The surface this antibody Fv covers is mostly β-strand with neighbouring loops, and it mixes many arginines with a patch of aromatic side chains. It belongs to YafY, a putative DNA-binding transcriptional regulator from Nocardioidaceae. All structures and binding changes here come from computer modelling, not from measurement.

Target: MDVVVNEARLNRTVLLTARESDGSTETREVEPYSIRPGAAGKPDRLFAYCLQRASIRSWHLVNLISAEATGNPFEPRWAVEL

Starting binder: VH: QVQLQESGPGLVKPSETLSLTCTVSGGSFNDLNVNYGWIRQPPGKGLEWIGSITPRGIAIYNPSLKSRVTISVDTSKNQFSLKMNSMTAADTAVYYCARIYFKLPPLNSLKPVDYFKYWGQGTLVTVSS VL: QSALTQPPSVSGAPGQRVAISCTGSSARIGEDNDAHWYQQLPRTAPKLLIYGNSKRPSGVPDRFSGSQSGTSASLVITGLQPEDEADYFCQSYDDSLDRGVFGTGTKVTVL

Predicted starting complex, target first:
């Protein structure tokens, strides 16, 4: 999570590797924006713009495997609240 | 109010390339929180997403069509386009363009959203020899 | 499966309640991906009816409502009117397959 927060504050994208709901592992380039509490009894969630989807998406933090800095800048679509 | 209008030929010969253009009026074409999409509907059948493009030119395609589809954008004309190679009778359909909206939900909401808010009227493309 | 599953048709008399289900895998409809709904009147383009599982855009009557539970979404029409006779499509995105996905469509007939 330190990489996600640090790169988001610098307006730089992150390569996020996560476990998907079907059990697969996928890596996505993302613009990170916020971490929010899950519903009662559910894990916290990262909200980010996913470049492959070209849209906003969320991930449960417990499913995140790794995060890598890309060095790629992004123009914020929303305030970065990290 | 945003409006979209498809233009292009209604008849295409087998093996030839379909070329359609969608003109967008109203709203901000370059909004960072919109995308533009192409959807088709064979007569009497359901809707199939072909692909979409960001205002900055990043295209995403339905994997089953990706090898023969190109989507492009011309921001100076508020237009985006579809080219589909190697047309066959199975490609006969009404082709729609659409403007897709997405946004970061409010802090008390956990539901990301993206949806086809505005649609063109559609243009029938018939593939016939 | 390449599409979200909907019943092919439902019917009701004016004033009645009808419900349309939309079912996919957990990767398509669930906590991480919402369902959206479109109404297609005969010979017209689809029109956004419900987004984000349950939100109505301006101009959509409150007799249209949506919900999501598990890997299914539902569109409910209460107080069914003759002008509601149309095809209804759900839509989501499948992040595991990287594709937008439409439902198979449901024809609503007003008796």
């Amino acid at each position: 999570m330190d990489v996600v927060v640090n790169e988001a504050r610098l307006n730089r994208t992150v390569l996020l590797t996560a476990r998907e709901s079907d059990g697969s592992t996928e890596t996505r380039e993302v613009e990170p924006y916020s971490i929010r509490p899950g519903a009662a009894g559910k894990p916290d969630r990262l909200f980010a713009y996913c470049l492959q989807r070209a849209s906003i998406r969320s991930w449960h933090l417990v499913n995140l495997i790794s995060a890598e800095a890309t060095g790629n800048p992004f123009e914020p679509r929303w305030a970065v609240e990290l | 109010q945003v409006q979209l209008q498809e233009s292009g030929p209604g008849l295409v010969k087998p093996s030839e390339t379909l070329s359609l253009t969608c003109t967008v009026s109203g709203g901000s074409f370059n909004d960072l929180n919109v995308n533009y999409g192409w959807i088709r509907q064979p007569p009497g059948k359901g809707l199939e997403w072909i692909g979409s493009i960001t205002p900055r030119g990043i295209a995403i395609y339905n994997p089953s069509l990706k090898s023969r589809v190109t989507i492009s954008v011309d921001t100076s004309k508020n237009q985006f386009s579809l080219k589909m190679n190697s047309m066959t009778a199975a490609d006969t359909a009404v082709y729609y363009c659409a403007r897709i909206y997405f946004k970061l939900p409010p802090l008390n909401s956990l539901k990301p959203v993206d949806y086809f808010k505005y649609w063109g009227q559609g243009t029938l493309v018939t593939v016939s020899s | 499966q390449s599409a979200l599953t909907q019943p092919p048709s439902v019917s009701g008399a004016p004033g009645q309640r009808v419900a349309i289900s939309c079912t996919g895998s957990s990767a398509r409809i669930g906590e991480d991906n919402d369902a959206h709904w479109y109404q297609q009147l005969p010979r017209t383009a689809p029109k956004l009816l419900i987004y984000g599982n349950s939100k109505r855009p301006s101009g959509v009557p409150d007799r249209f409502s949506g919900s999501q539970s598990g890997t299914s979404a539902s569109l409910v029409i209460t107080g069914l009117q003759p002008e509601d006779e149309a095809d209804y499509f759900c839509q989501s995105y499948d992040d595991s397959l990287d594709r937008g996905v439409f439902g198979t469509g449901t024809k609503v007939t007003v008796l």

Numbering runs sequentially along each chain. Binder residues are marked VH or VL, and unmarked ones belong to the target. Each design is made from, and compared with, the best so far, called the working design.

Do VH Lys103Glu and VH Leu107Pro together make a gain-of-affinity change?

Result: Yes, predicted affinity improves, and both enter the working design. In CDR-H3, VH residue 103 only grazes Ile56 and Trp78 before and after, while VH residue 107 stays at the fringe of Arg36. Elsewhere, VH Asp114 gains a hydrogen bond to Ser55. Negative charge may suit this basic surface and proline may steady the loop, but their contributions cannot be separated.

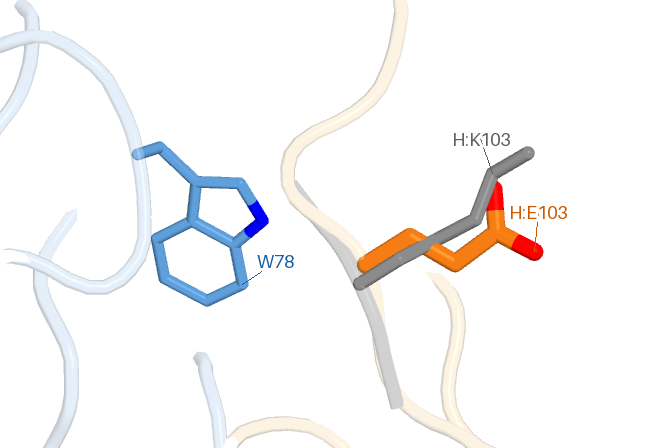
VH Lys103Glu near Trp78, with the old side chain gray, the new one orange and the target's residues blue. Each close-up shows one of several predicted models, with close polar atoms joined by dashes; the text counts only contacts that most of the models share.

What's the likely effect of VH Asn35His with VL Tyr93Ser?

Result: Likely a large loss in binding. VH Asn35 in CDR-H1 had hydrogen-bonded to the Ala54 backbone, and VL Tyr93 in CDR-L3 had rested against Arg53. The new design cannot be placed reliably on the target, and either change could be responsible.

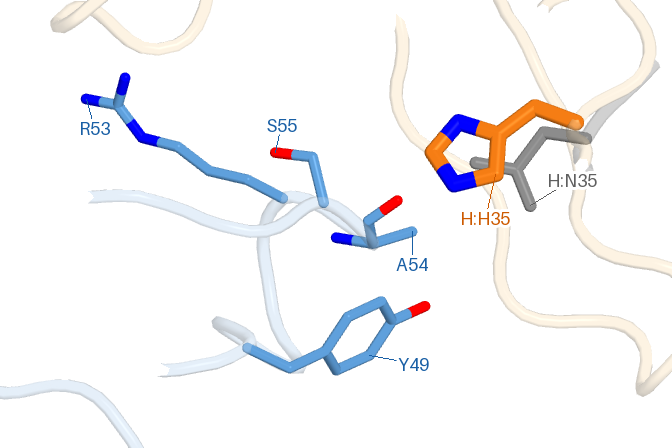
VH Asn35His beside Tyr49, Arg53, Ala54 and Ser55.

Could you tell me whether VH Arg56Thr with VH Pro105Gln improves affinity?

Result: No, predicted affinity drops sharply, and no dependable binding arrangement emerges. Threonine cannot reproduce the salt bridge from VH Arg56 in CDR-H2 to Glu75. Glutamine replaces a CDR-H3 proline that lay against Phe47 and hydrogen-bonded to Arg36 through its backbone.

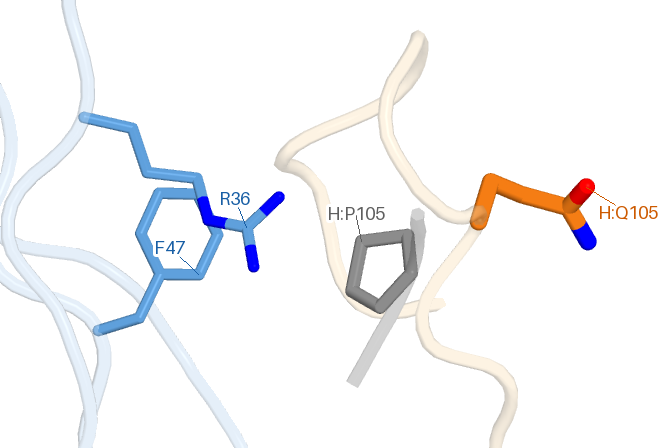
VH Pro105Gln with Arg36 and Phe47.

Suppose VH Pro105Gln were introduced alone. What would happen to binding?

Result: It would probably weaken greatly, again leaving the complex uncertain. This change is enough to account for the previous loss, so the cost of VH Arg56Thr remains unknown. The proline ring may both fit Phe47 and hold the backbone carbonyl toward Arg36.

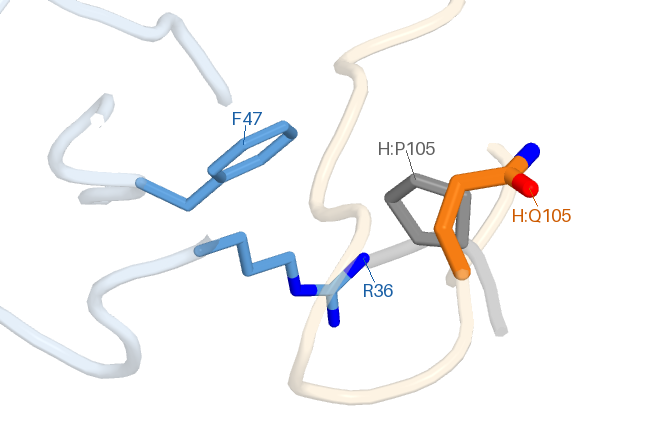
VH Pro105Gln laid onto the earlier design's pose, near Arg36 and Phe47.

Does pairing VH Phe102Leu with VH Leu104Arg bring a gain in affinity?

Result: No, it reduces predicted affinity. In CDR-H3, VH Phe102 touched Tyr49, Ser55, Ile56 and Trp78, whereas leucine keeps only Ser55. VH Leu104 sat against Arg36, Phe47 and Trp78. Arginine keeps Trp78 and forms a salt bridge with Glu81, but loses Phe47 and brings positive charge close to Arg36. The new bridge apparently cannot repay the combined cost of lost packing and repulsion.

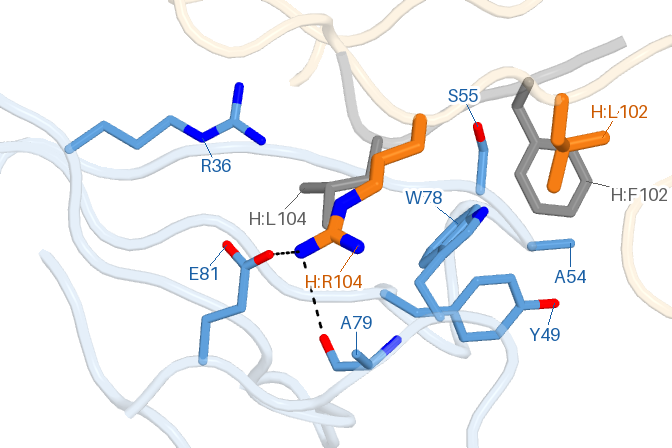
VH Phe102Leu and VH Leu104Arg among Arg36, Tyr49, Ser55, Trp78 and Glu81.

What's the likely effect of VH Ile60Val with VH Pro105Gln?

Result: Likely a large loss in binding, with no trustworthy model of the complex. Valine shortens a CDR-H2 side chain that leaned on Arg53 and Ala54. Since VH Pro105Gln does similar damage alone, this says little about the valine.

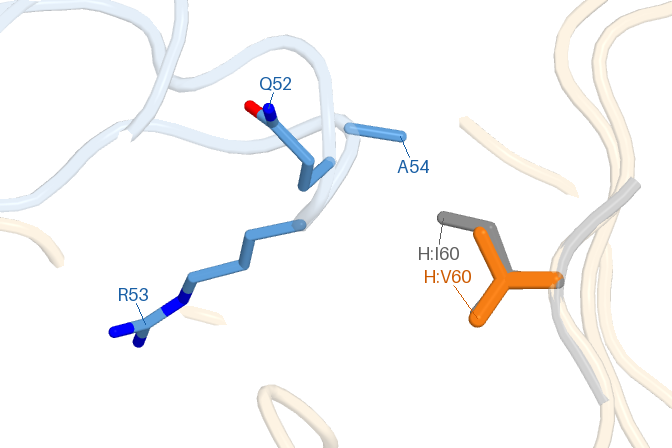
VH Ile60Val laid onto the earlier design's pose, beside Gln52, Arg53 and Ala54.

I'd be obliged to know whether VH Pro106Arg with VL Tyr93Met improves affinity.

Result: No, predicted affinity falls steeply, and the binder's placement is unresolved. The backbone of VH Pro106 in CDR-H3 had accepted a hydrogen bond from Arg36, and arginine could loosen the loop or repel that partner. Methionine also removes the VL Tyr93 ring from Arg53, so the blame cannot be assigned.

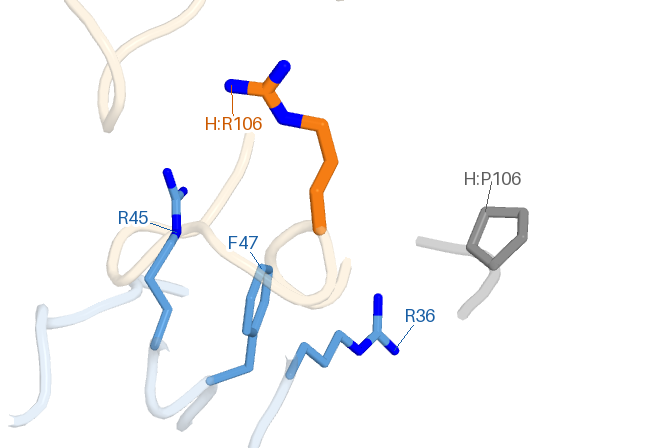
VH Pro106Arg laid onto the earlier design's pose, near Arg36, Arg45 and Phe47.

Suppose VH Pro105Val were introduced. What would happen to binding?

Result: It would probably weaken severely, with no convincing fit to the target. Valine is nonpolar and close to proline in size, yet fares as poorly as glutamine. This suggests that the contacts with Phe47 and Arg36 depend on proline's particular shape and backbone restraint.

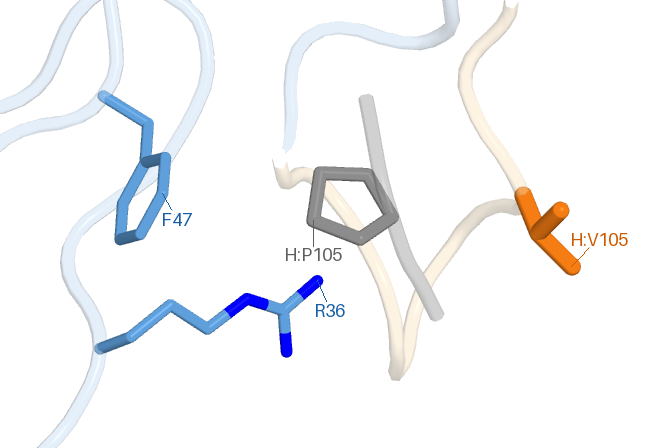
VH Pro105Val with Arg36 and Phe47.

Is VH Asn35Arg a gain-of-affinity substitution?

Result: No, it greatly reduces predicted affinity. Like asparagine, arginine hydrogen-bonds to the Ala54 backbone, and it adds packing against that residue. These contacts do not explain the loss, though extra bulk or positive charge near Arg53 might.

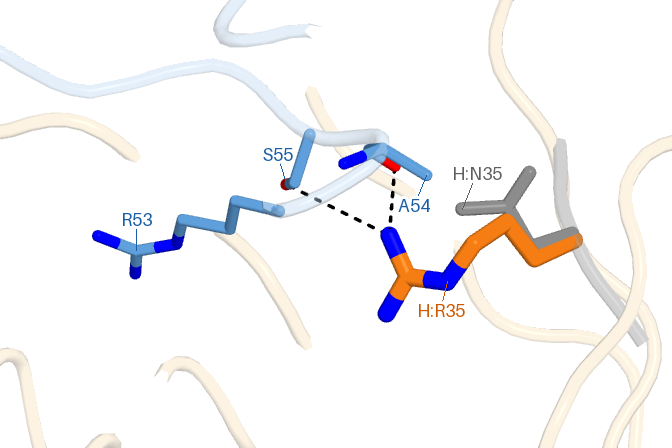
VH Asn35Arg beside Arg53, Ala54 and Ser55.

What's the likely effect of VH Asn35Gly?

Result: Likely a large loss in binding, with the complex poorly defined. Glycine has no side chain to reach the Ala54 backbone. Taken with the arginine and histidine designs, this suggests the site needs both a hydrogen bond and asparagine's compact, neutral shape.

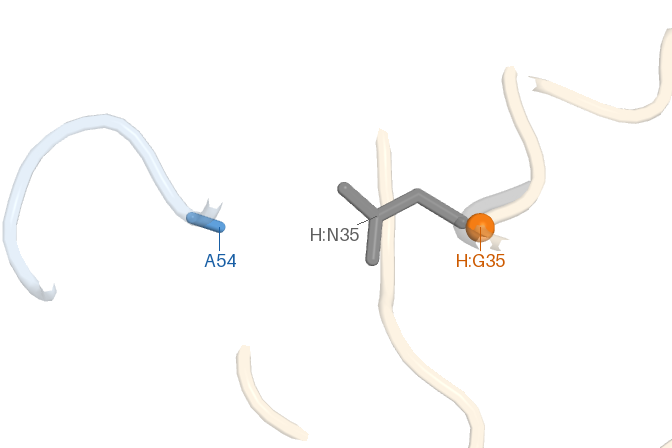
VH Asn35Gly laid onto the earlier design's pose, next to Ala54.

Could you tell me whether VL Tyr93Lys with VL Asp98Ser improves affinity?

Result: No, predicted affinity drops a long way. Lysine gives up the tyrosine's packing on Arg53 and merely brushes Ser55. Serine, also in CDR-L3, hydrogen-bonds to Arg53 but forfeits the salt bridge to Arg28. Contacts from VH to Ala54 and Ser55 are lost too. Both changes make the binder more positive opposite arginines, which may contribute.

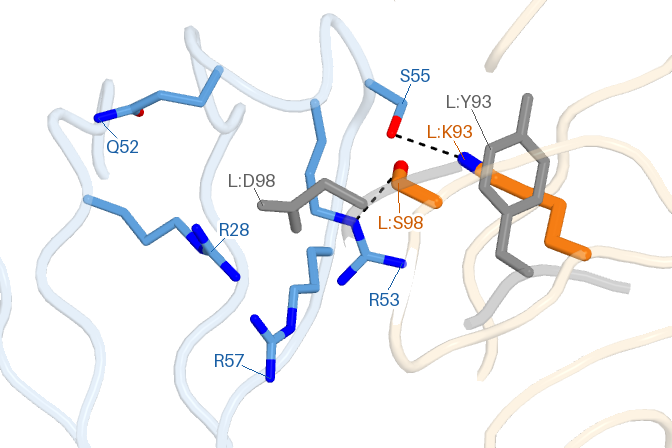
VL Tyr93Lys and VL Asp98Ser among Arg28, Arg53, Ser55 and Arg57.

Suppose VL Ser96Tyr were introduced. What would happen to binding?

Result: Probably little change at all, so the serine stays. From CDR-L3 it only skims Asp22 and Arg28, whereas tyrosine packs against and hydrogen-bonds to Ser21 and the backbone of Asp22. These added contacts bring no clear predicted benefit, perhaps because at the rim they mainly replace contacts with water.

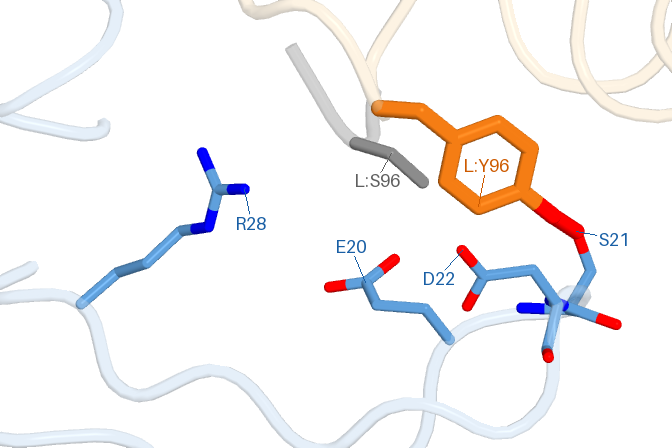
VL Ser96Tyr near Glu20, Ser21, Asp22 and Arg28.

Is VH Ile58Lys a gain-of-affinity substitution?

Result: Yes, predicted affinity improves, and the lysine joins the working design. The CDR-H2 isoleucine had no lasting contact with the target, and lysine only just reaches Leu51 and Gln52. So little contact hardly explains the gain, although a polar side chain may suit this edge better.

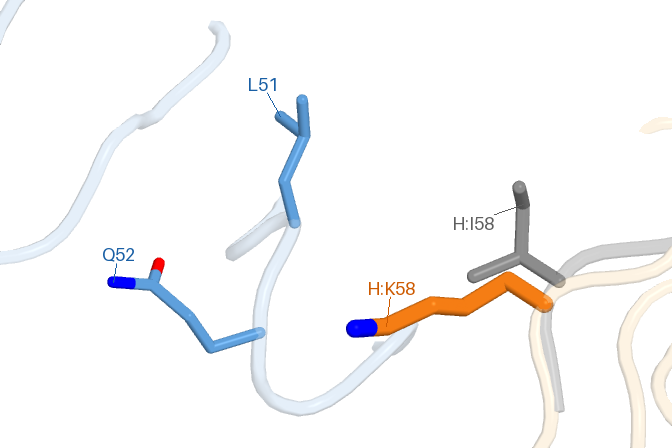
VH Ile58Lys near Leu51 and Gln52.

What's the likely effect of VH Ile60Val alone?

Result: Likely no real change in binding, and isoleucine is kept. Packing on Arg53 and Ala54 fades to light contact with them and Gln52. That packing seems dispensable, which supports VH Pro105Gln as the cause of the earlier paired loss.

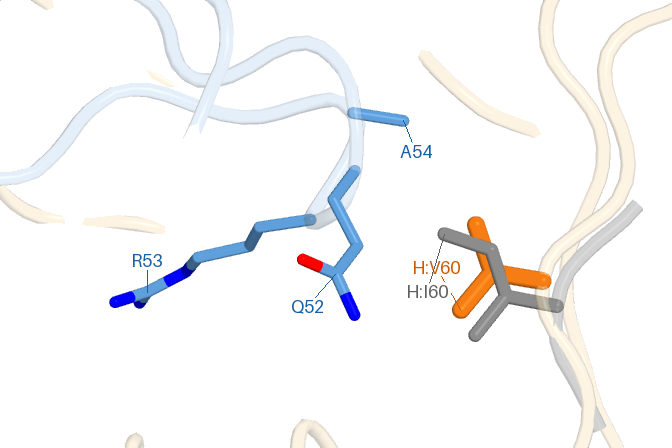
VH Ile60Val beside Gln52, Arg53 and Ala54.

I'd be obliged to know whether VH Pro112Leu with VL Asp34Ser improves affinity.

Result: Yes, predicted affinity improves, and both are carried forward. In CDR-H3, leucine keeps the proline's contacts with Ile56 and Arg57 and also reaches Phe47. VH Leu110 now packs against Arg36 and Phe47, giving up Ala39 and a backbone hydrogen bond to Arg45, while VH Leu104 leaves Arg36. VL residue 34 in CDR-L1 has no stable target contact in either form. Fuller coverage of Phe47 is a plausible cause, though neither change is tested alone.

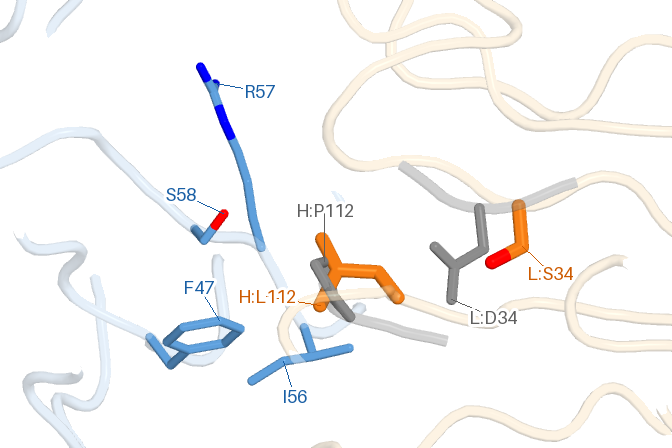
VH Pro112Leu and VL Asp34Ser, shown with Phe47, Ile56, Arg57 and Ser58.

The best design overall carries VH Ile58Lys, Lys103Glu, Leu107Pro and Pro112Leu, plus VL Asp34Ser. It is predicted to bind far better than the start, with a confidently modelled interface.

Final binder: VH: QVQLQESGPGLVKPSETLSLTCTVSGGSFNDLNVNYGWIRQPPGKGLEWIGSITPRGKAIYNPSLKSRVTISVDTSKNQFSLKMNSMTAADTAVYYCARIYFELPPPNSLKLVDYFKYWGQGTLVTVSS VL: QSALTQPPSVSGAPGQRVAISCTGSSARIGEDNSAHWYQQLPRTAPKLLIYGNSKRPSGVPDRFSGSQSGTSASLVITGLQPEDEADYFCQSYDDSLDRGVFGTGTKVTVL

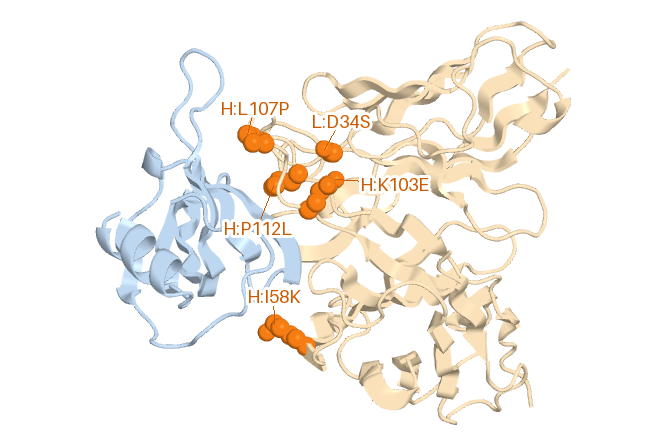
The final complex, with the target pale blue, the binder pale orange and side chains that differ from the start as orange spheres.

What does this target want from a binder?

The predictions favor nonpolar CDR-H3 side chains over Phe47, Tyr49, Ile56 and Trp78, supplied by VH Phe102, Leu104, Leu110 and Leu112. They most clearly favor keeping VH Pro105 by Arg36 and Phe47, and VH Asn35 by the Ala54 backbone. VH Pro106, VH Arg56, VL Tyr93 and VL Asp98 also look worth keeping, though each is changed only in a pair. In the final model, acidic VL residues meet the arginines, with VL Glu31 and Asp32 at Arg45, VL Asp95 at Arg53 and VL Asp98 at Arg28.

The predictions argue against thinning the hydrophobic core or putting positive charge beside Arg36 or Arg53. They leave more freedom at the margins, where lysine is favored at VH position 58 and the changes tried at VH 60 and VL 96 make little difference.